# A minibinder at a mixed polar and hydrophobic site on a GNAT acetyltransferase

This site asks a binder to cover aromatic and aliphatic side chains while also satisfying nearby charges and exposed backbone groups. It lies on a GNAT family N-acetyltransferase from Nocardiopsis, and the binder was a 67-residue miniprotein. Every structure and outcome below came from computational prediction, with nothing measured in an assay.

Target sequence: MFRMRKATAADIPAVADMIRARCSWLEDRGLPSLREDADDLAGQAEHGFMWLLCTDPGTSSTAEEIVGCTTVLDRGTSEGWTAEERADDALYLFSTVTHPEYRGLRPGTTISRWAVDQAARQERDWVRLSCFGPELARYYQDQGFESVREVPAVGGDLHLLARRPERLF

Starting binder: SEKEKIKYYYELALFLLDQARRKFGISEEDFEKILKMIEDAYKSGSVQALAAYADALLDILKIRNVQ

A model of the two together, with the target as the first chain:
Amino acid sequence: MFRMRKATAADIPAVADMIRARCSWLEDRGLPSLREDADDLAGQAEHGFMWLLCTDPGTSSTAEEIVGCTTVLDRGTSEGWTAEERADDALYLFSTVTHPEYRGLRPGTTISRWAVDQAARQERDWVRLSCFGPELARYYQDQGFESVREVPAVGGDLHLLARRPERLF
Amino acid sequence: SEKEKIKYYYELALFLLDQARRKFGISEEDFEKILKMIEDAYKSGSVQALAAYADALLDILKIRNVQ
């Protein structure tokens, strides 16, 4: 069982460890990892915008483990989103990373469903994100996100995706 | 509320400024100038200025969704 909670600065070492585990998993498969960015990414925990997906230890002897993270902002970038779109009341997901040892439990799906539910509770109009690569875009489309457009960007085509909020929990 | 928006965008601008400093190593002088601009906008209660600073910093960072 997983739960979402807001990160604090005390979480930075554990978040960095999870990100490095993801980097190792990607590198073992010959995929780009951006390992040199791991500490900067974990530093996003310090300011109250990062949320963590964690195991719920309950009465277990095992400590809480960080299974994934996402940074949630009320603003999107001008890389792809129009000025009119950026005036919408939307939640934007950035810097989403999941722990490779928990991938069989679909932590990325849990995070995106949490965000969709949060946006509904907050009466937002959209949940939005962007990603590189058609496989990751398809992963989100399978979860009910709609493709808004693809735009050229440094590093390839950036896929813009959006979903209407929905109470799920 | 307007007060909650002011606080949110102030904290967002500070977050993004810190991330930009970490990523790009901006000079101490530039960091202090931008910080003062953010603090002046917060003191004046300008949601528009705070959001504009946050937007500019966010665009510089090019934060991506998934790794």

In the starting model, binder helix 1 lay across target H47, F49 and L73, helix 3 met target R75, S78 and R86, and the C-terminal loop ran beside target F94 to T96. Each variant was compared with the baseline, the best design up to that point. Target residues are labelled as such, and all others belong to the binder.

## The C-terminal loop and the flanking helices

K5R+V66I left predicted binding essentially unchanged. Neither residue at position 5 held a steady contact. V66 grazed target T96, and the larger isoleucine came near more residues, including target L34 and V97, without packing firmly.

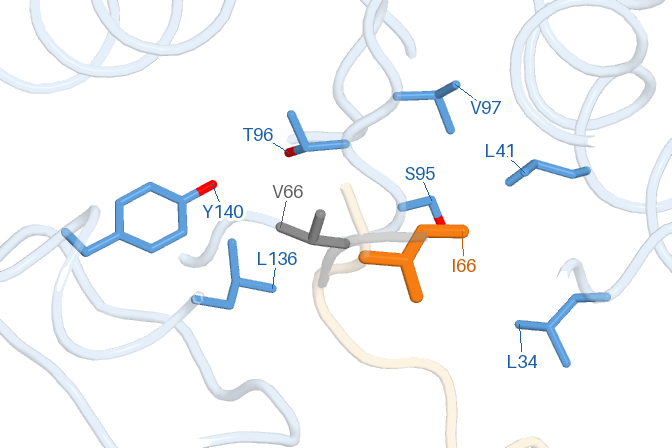
V66I near target L34, T96 and V97, with the old side chain gray, the new one orange and target residues blue. Here and below, any dashes link polar atoms that lie close in one sampled model; a bond that most other predictions lack is treated as absent in the text.

D59H+N65I was predicted to weaken binding greatly. H59 kept a hydrogen bond to target S78 but lost the aspartate's bond to that residue's backbone. I65 packed on target F94, giving up the asparagine's hydrogen bonds to target T96 and Y140, and the loop lost backbone pairing. Either polar loss could have contributed.

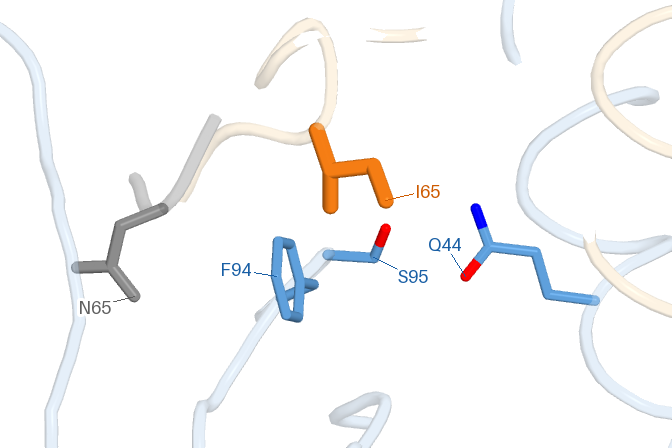
N65I near target Q44, F94 and S95, with the old binder laid onto the new pose.

R22M+R64L came out far behind in the prediction. Methionine traded the salt bridge to target E46 for packing on target D40, while L64 preserved the backbone bond to target S95. The missing charge pair was a plausible cause, although N65 also lost its bond to target Y140.

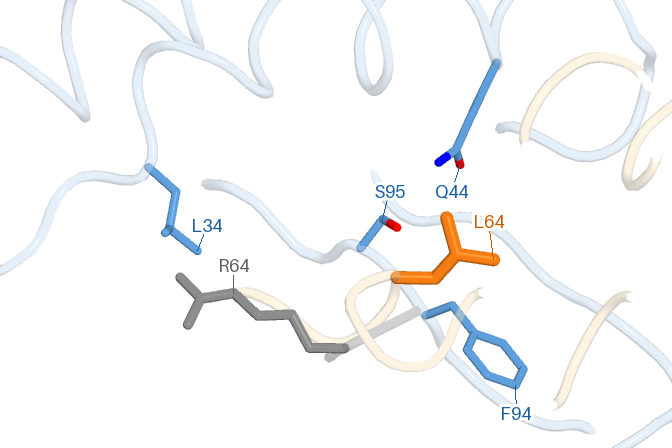
R64L beside target L34, F94 and S95.

F15H+K23Q was expected to hurt. F15, on helix 1, had packed against target Q44, H47, F49, T71 and L73, and the smaller, more polar histidine no longer reached T71 or L73. Position 23 only brushed target D40 before and after.

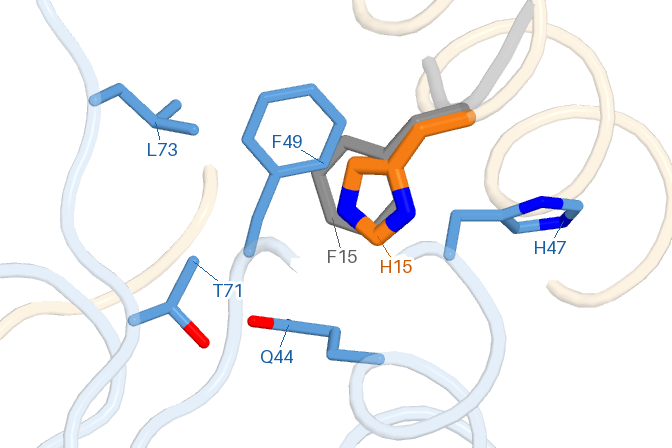
F15H among target Q44, H47, F49, T71 and L73.

D55E+D59E was predicted to weaken binding sharply, despite conserving both charges on helix 3. E55 kept the salt bridge to target R75 but lost the one to target R86, and E59 lost the backbone bond to target S78. The longer side chains may have placed their carboxylates less well.

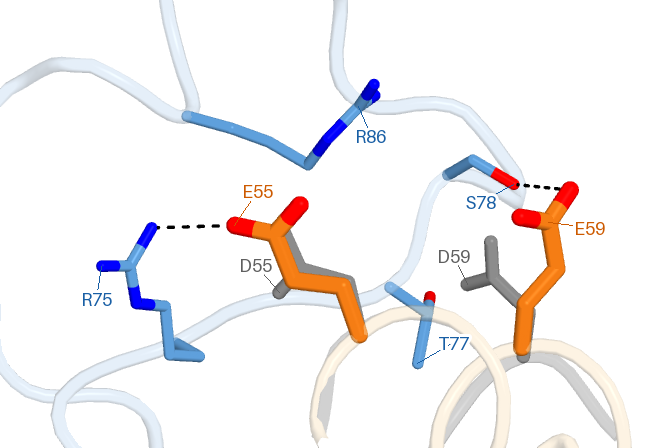
D55E and D59E facing target R75, S78 and R86.

F15S+N65W came out about level in the prediction. Serine retained packing only on target H47 and F49. W65 exchanged the asparagine's side-chain hydrogen bonds for packing on target L34 and L41 and backbone pairing with target S95 and T96. A gain in the loop may have offset a loss on helix 1.

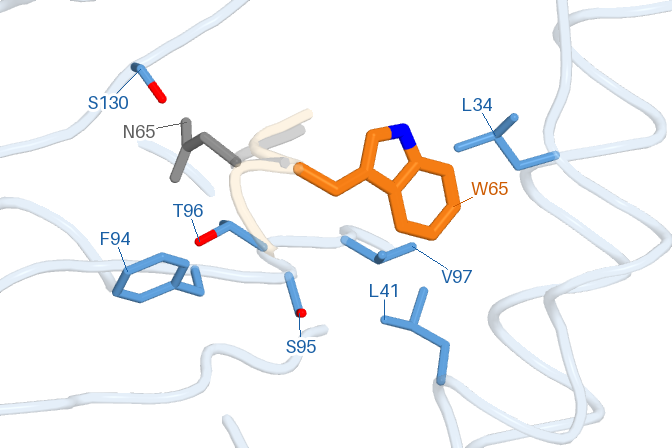
N65W near target L34, L41, S95 and T96.

## The loop along target F94 and the face of helix 1

I63M+R64P came out far ahead in the prediction and became the baseline. M63 packed on target F94, as isoleucine had, and took over the backbone bond to target S95 from position 64, where proline touched the target only lightly. N65 gained a bond to the backbone of target L93, and K23 and K62 formed salt bridges with target D37 and E79, respectively. Proline restricts backbone rotation and may have settled the loop, but neither mutation was tested alone.

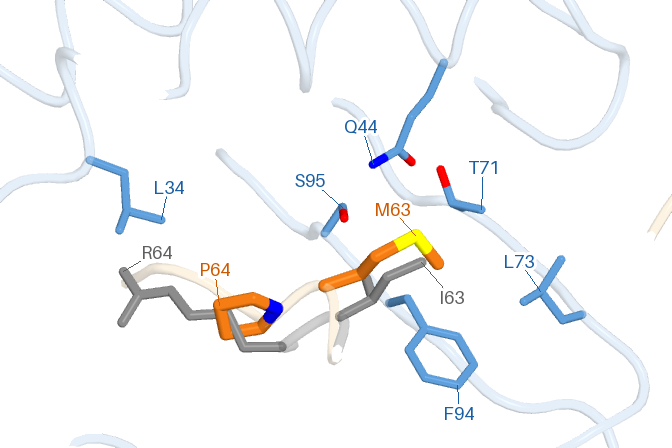
I63M and R64P beside target L34, F94 and S95.

F15Y+K23Y was expected to hurt badly. Y15 gained a hydrogen bond to target Q44 but stopped packing on target T71, and Y23 replaced the salt bridge to target D37 with simple packing. The new bond apparently did not offset these losses.

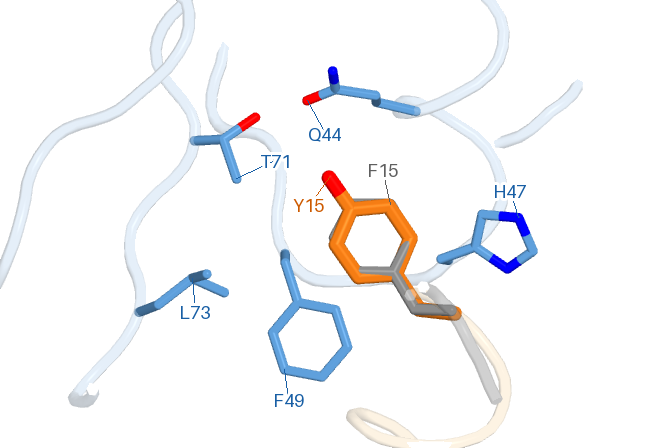
F15Y among target Q44, H47, F49 and T71.

D18L+Q67G made no appreciable difference to predicted binding. L18 still packed on target H47 but could not hydrogen bond to it. The terminal glycine added backbone bonds to target T96 and T98, while D55 lost its salt bridge to target R86. These changes may have cancelled.

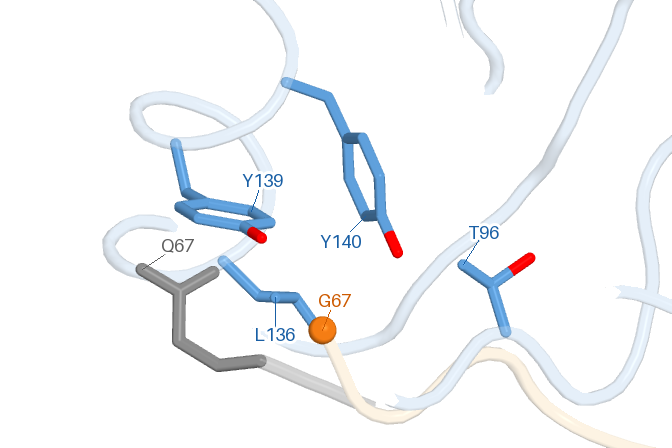
Q67G near target T96, L136, Y139 and Y140.

F15L+K23R was likewise neutral in the prediction. Leucine lost target T71 but kept the packing on target Q44, H47 and F49, and arginine preserved the salt bridge to target D37. Position 15 thus did not seem to require an aromatic ring.

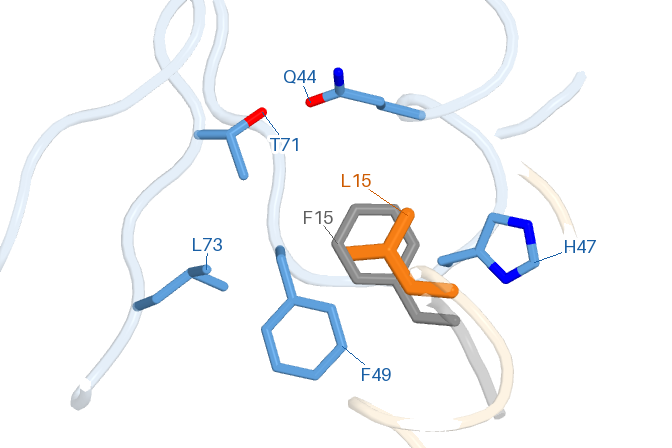
F15L against target Q44, H47 and F49.

F15Q+D59E was predicted to weaken binding greatly. Q15 lost packing on target Q44 and T71. E59 kept the hydrogen bonds to target S78 this time, but the salt bridges from K23 to target D37 and from D55 to target R86 disappeared. The cost could not be assigned to one mutation.

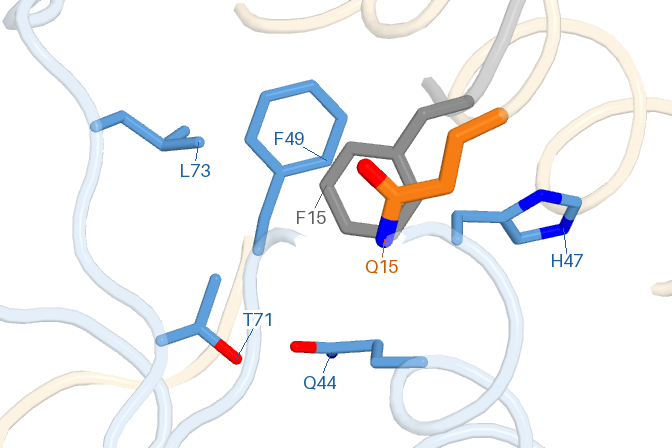
F15Q near target Q44, H47, F49 and T71.

Y9W+M63L came out behind in the prediction. W9 packed on target R75 much as tyrosine had. L63 stayed on target F94 but lacked the backbone bond to target S95, and K23 lost its salt bridge. The unbranched methionine may have let the loop sit better against the target backbone.

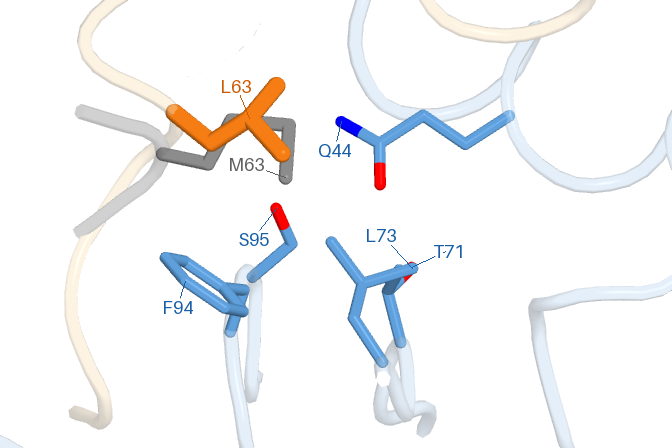
M63L beside target L73, F94 and S95.

## Helix 3 and the surface around target R75

K23E+D59L was expected to hurt severely. Reversing the charge at position 23 removed the salt bridge to target D37 and left no steady contact. L59 could bond to target S78 only through its own backbone, and binder R22 switched from target E46 to target D40. Both mutations had removed side-chain chemistry that complemented the target.

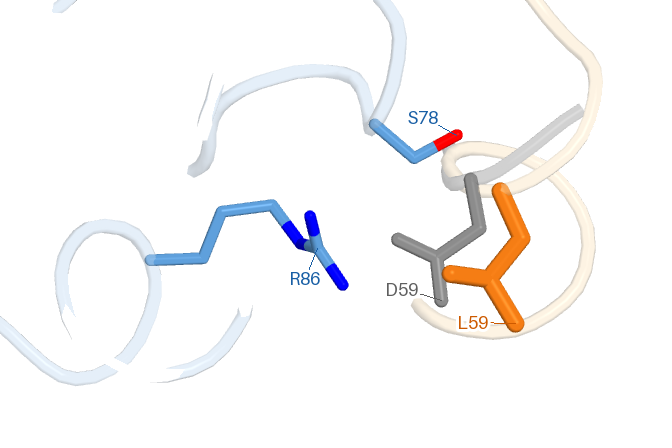
D59L near target S78 and R86, with the old binder laid onto the new pose.

L58W+N65Q came out far behind in the prediction, and the binder shifted on the target. W58 kept leucine's packing on target R75, G76, T77 and F94, added target L73 and bonded to the backbone of G76. N65 had bonded to the backbone of target L93, S95, T96 and S130, whereas Q65 bonded only to S130 and packed on target L158. Helix 1 also lost contacts with target L73 to R75, suggesting that the larger residues displaced the binder.

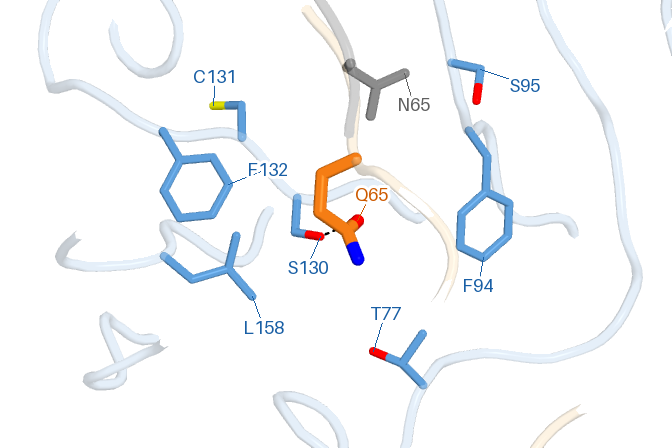
N65Q near target F94, S95, S130 and L158.

E11A+A51M was predicted to strengthen binding and was carried forward as the baseline. Position 11 barely reached target F49 as either residue. A51 had made no steady contact, whereas M51 packed on target R75, whose side chain offers a hydrocarbon stretch as well as a charge. That packing may explain the gain, though removing an acid near the aromatic ring could also have helped.

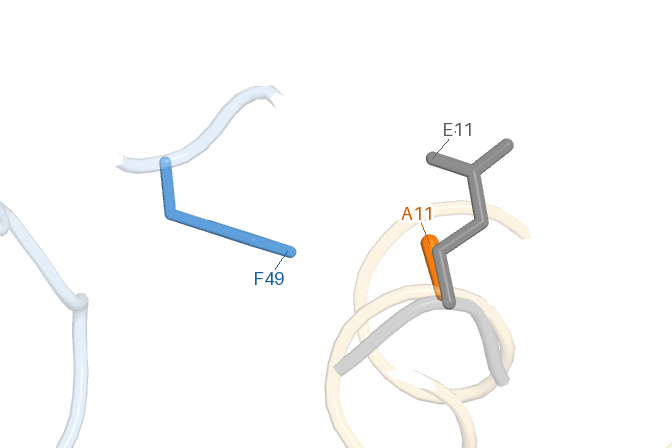
E11A next to target F49.

M51Q+L58Y was expected to hurt greatly. Glutamine lost methionine's contact with target R75. Y58 reached target L73 and bonded to the backbone of R75 but no longer packed on target G76 or F94, and D59 lost its backbone bond to target S78. As with tryptophan, a large ring may have fitted poorly here.

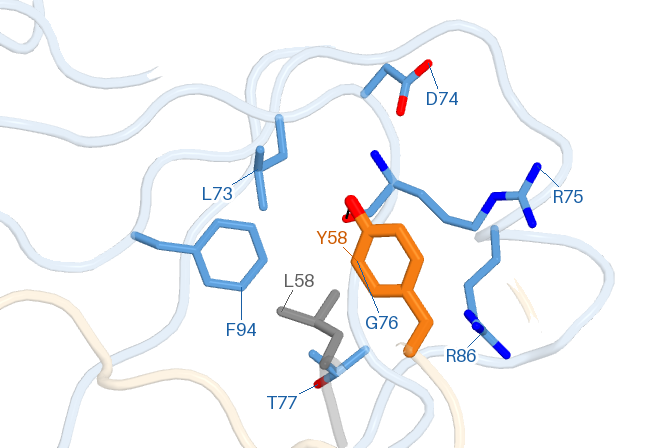
L58Y among target L73, R75, G76, T77 and F94.

R22K+N65G left the prediction about where it was. Lysine maintained the salt bridge to target E46. Glycine gave up the asparagine side chain but paired its backbone with target S95 and T96, while P64 packed on target L34 and L41. The loop apparently had another workable arrangement.

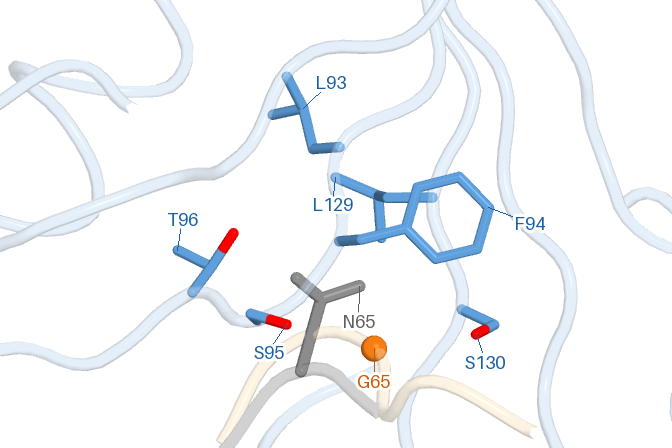
N65G beside target L93, S95, T96 and S130.

L58A+M63F was predicted to weaken binding sharply. Alanine only skimmed the target R75 to T77 stretch that leucine had covered. F63 packed on target F94 without the backbone bond to target S95, and M51, D55 and D59 each lost interactions. Too little bulk at position 58 may have loosened helix 3, although the loop change was not separated from it.

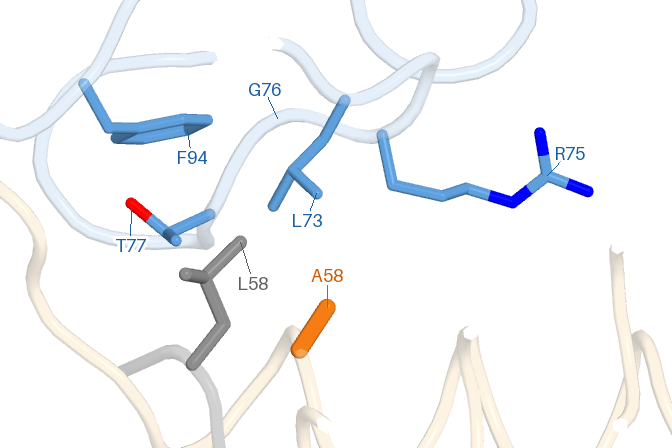
L58A facing target R75, G76, T77 and F94.

## The whole interface

The best design carried E11A+A51M+I63M+R64P. It came out far ahead of the start in the prediction, with a confidently modelled interface.

Final binder: SEKEKIKYYYALALFLLDQARRKFGISEEDFEKILKMIEDAYKSGSVQALMAYADALLDILKMPNVQ

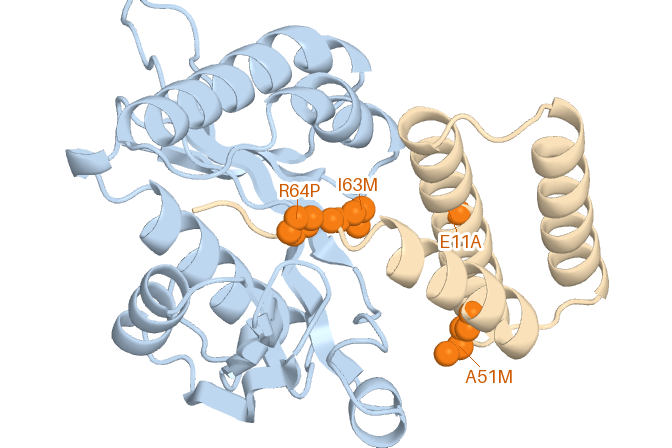
The final complex, with the target pale blue, the binder pale orange and side chains that differ from the start as orange spheres.

Because mutations came in pairs, preferences at single positions remain inferences. On helix 3, the predictions favored a medium-sized aliphatic residue at 58, short acids at 55 and 59 for target R75, R86 and S78, and methionine at 51 against target R75. Every variant that replaced L58 or D59 fell far behind.

In the loop, they favored M63 on target F94, followed by proline, with backbone pairing to target S95 and T96. Asparagine at 65 bonded extensively, but glycine and tryptophan were tolerated in variants that paired the backbone there.

On helix 1, Y8 and L12 covered target F49 and were never varied. The predictions favored phenylalanine or leucine at 15 and a positive charge at 22 for target E46. A basic residue at 23 could pair with target D37, though that contact was not steady in the final model. The changes to avoid, by the same predictions, were large rings or alanine at 58, longer acids on helix 3, loss of the basic residues at 22 and 23, and leucine or phenylalanine at 63.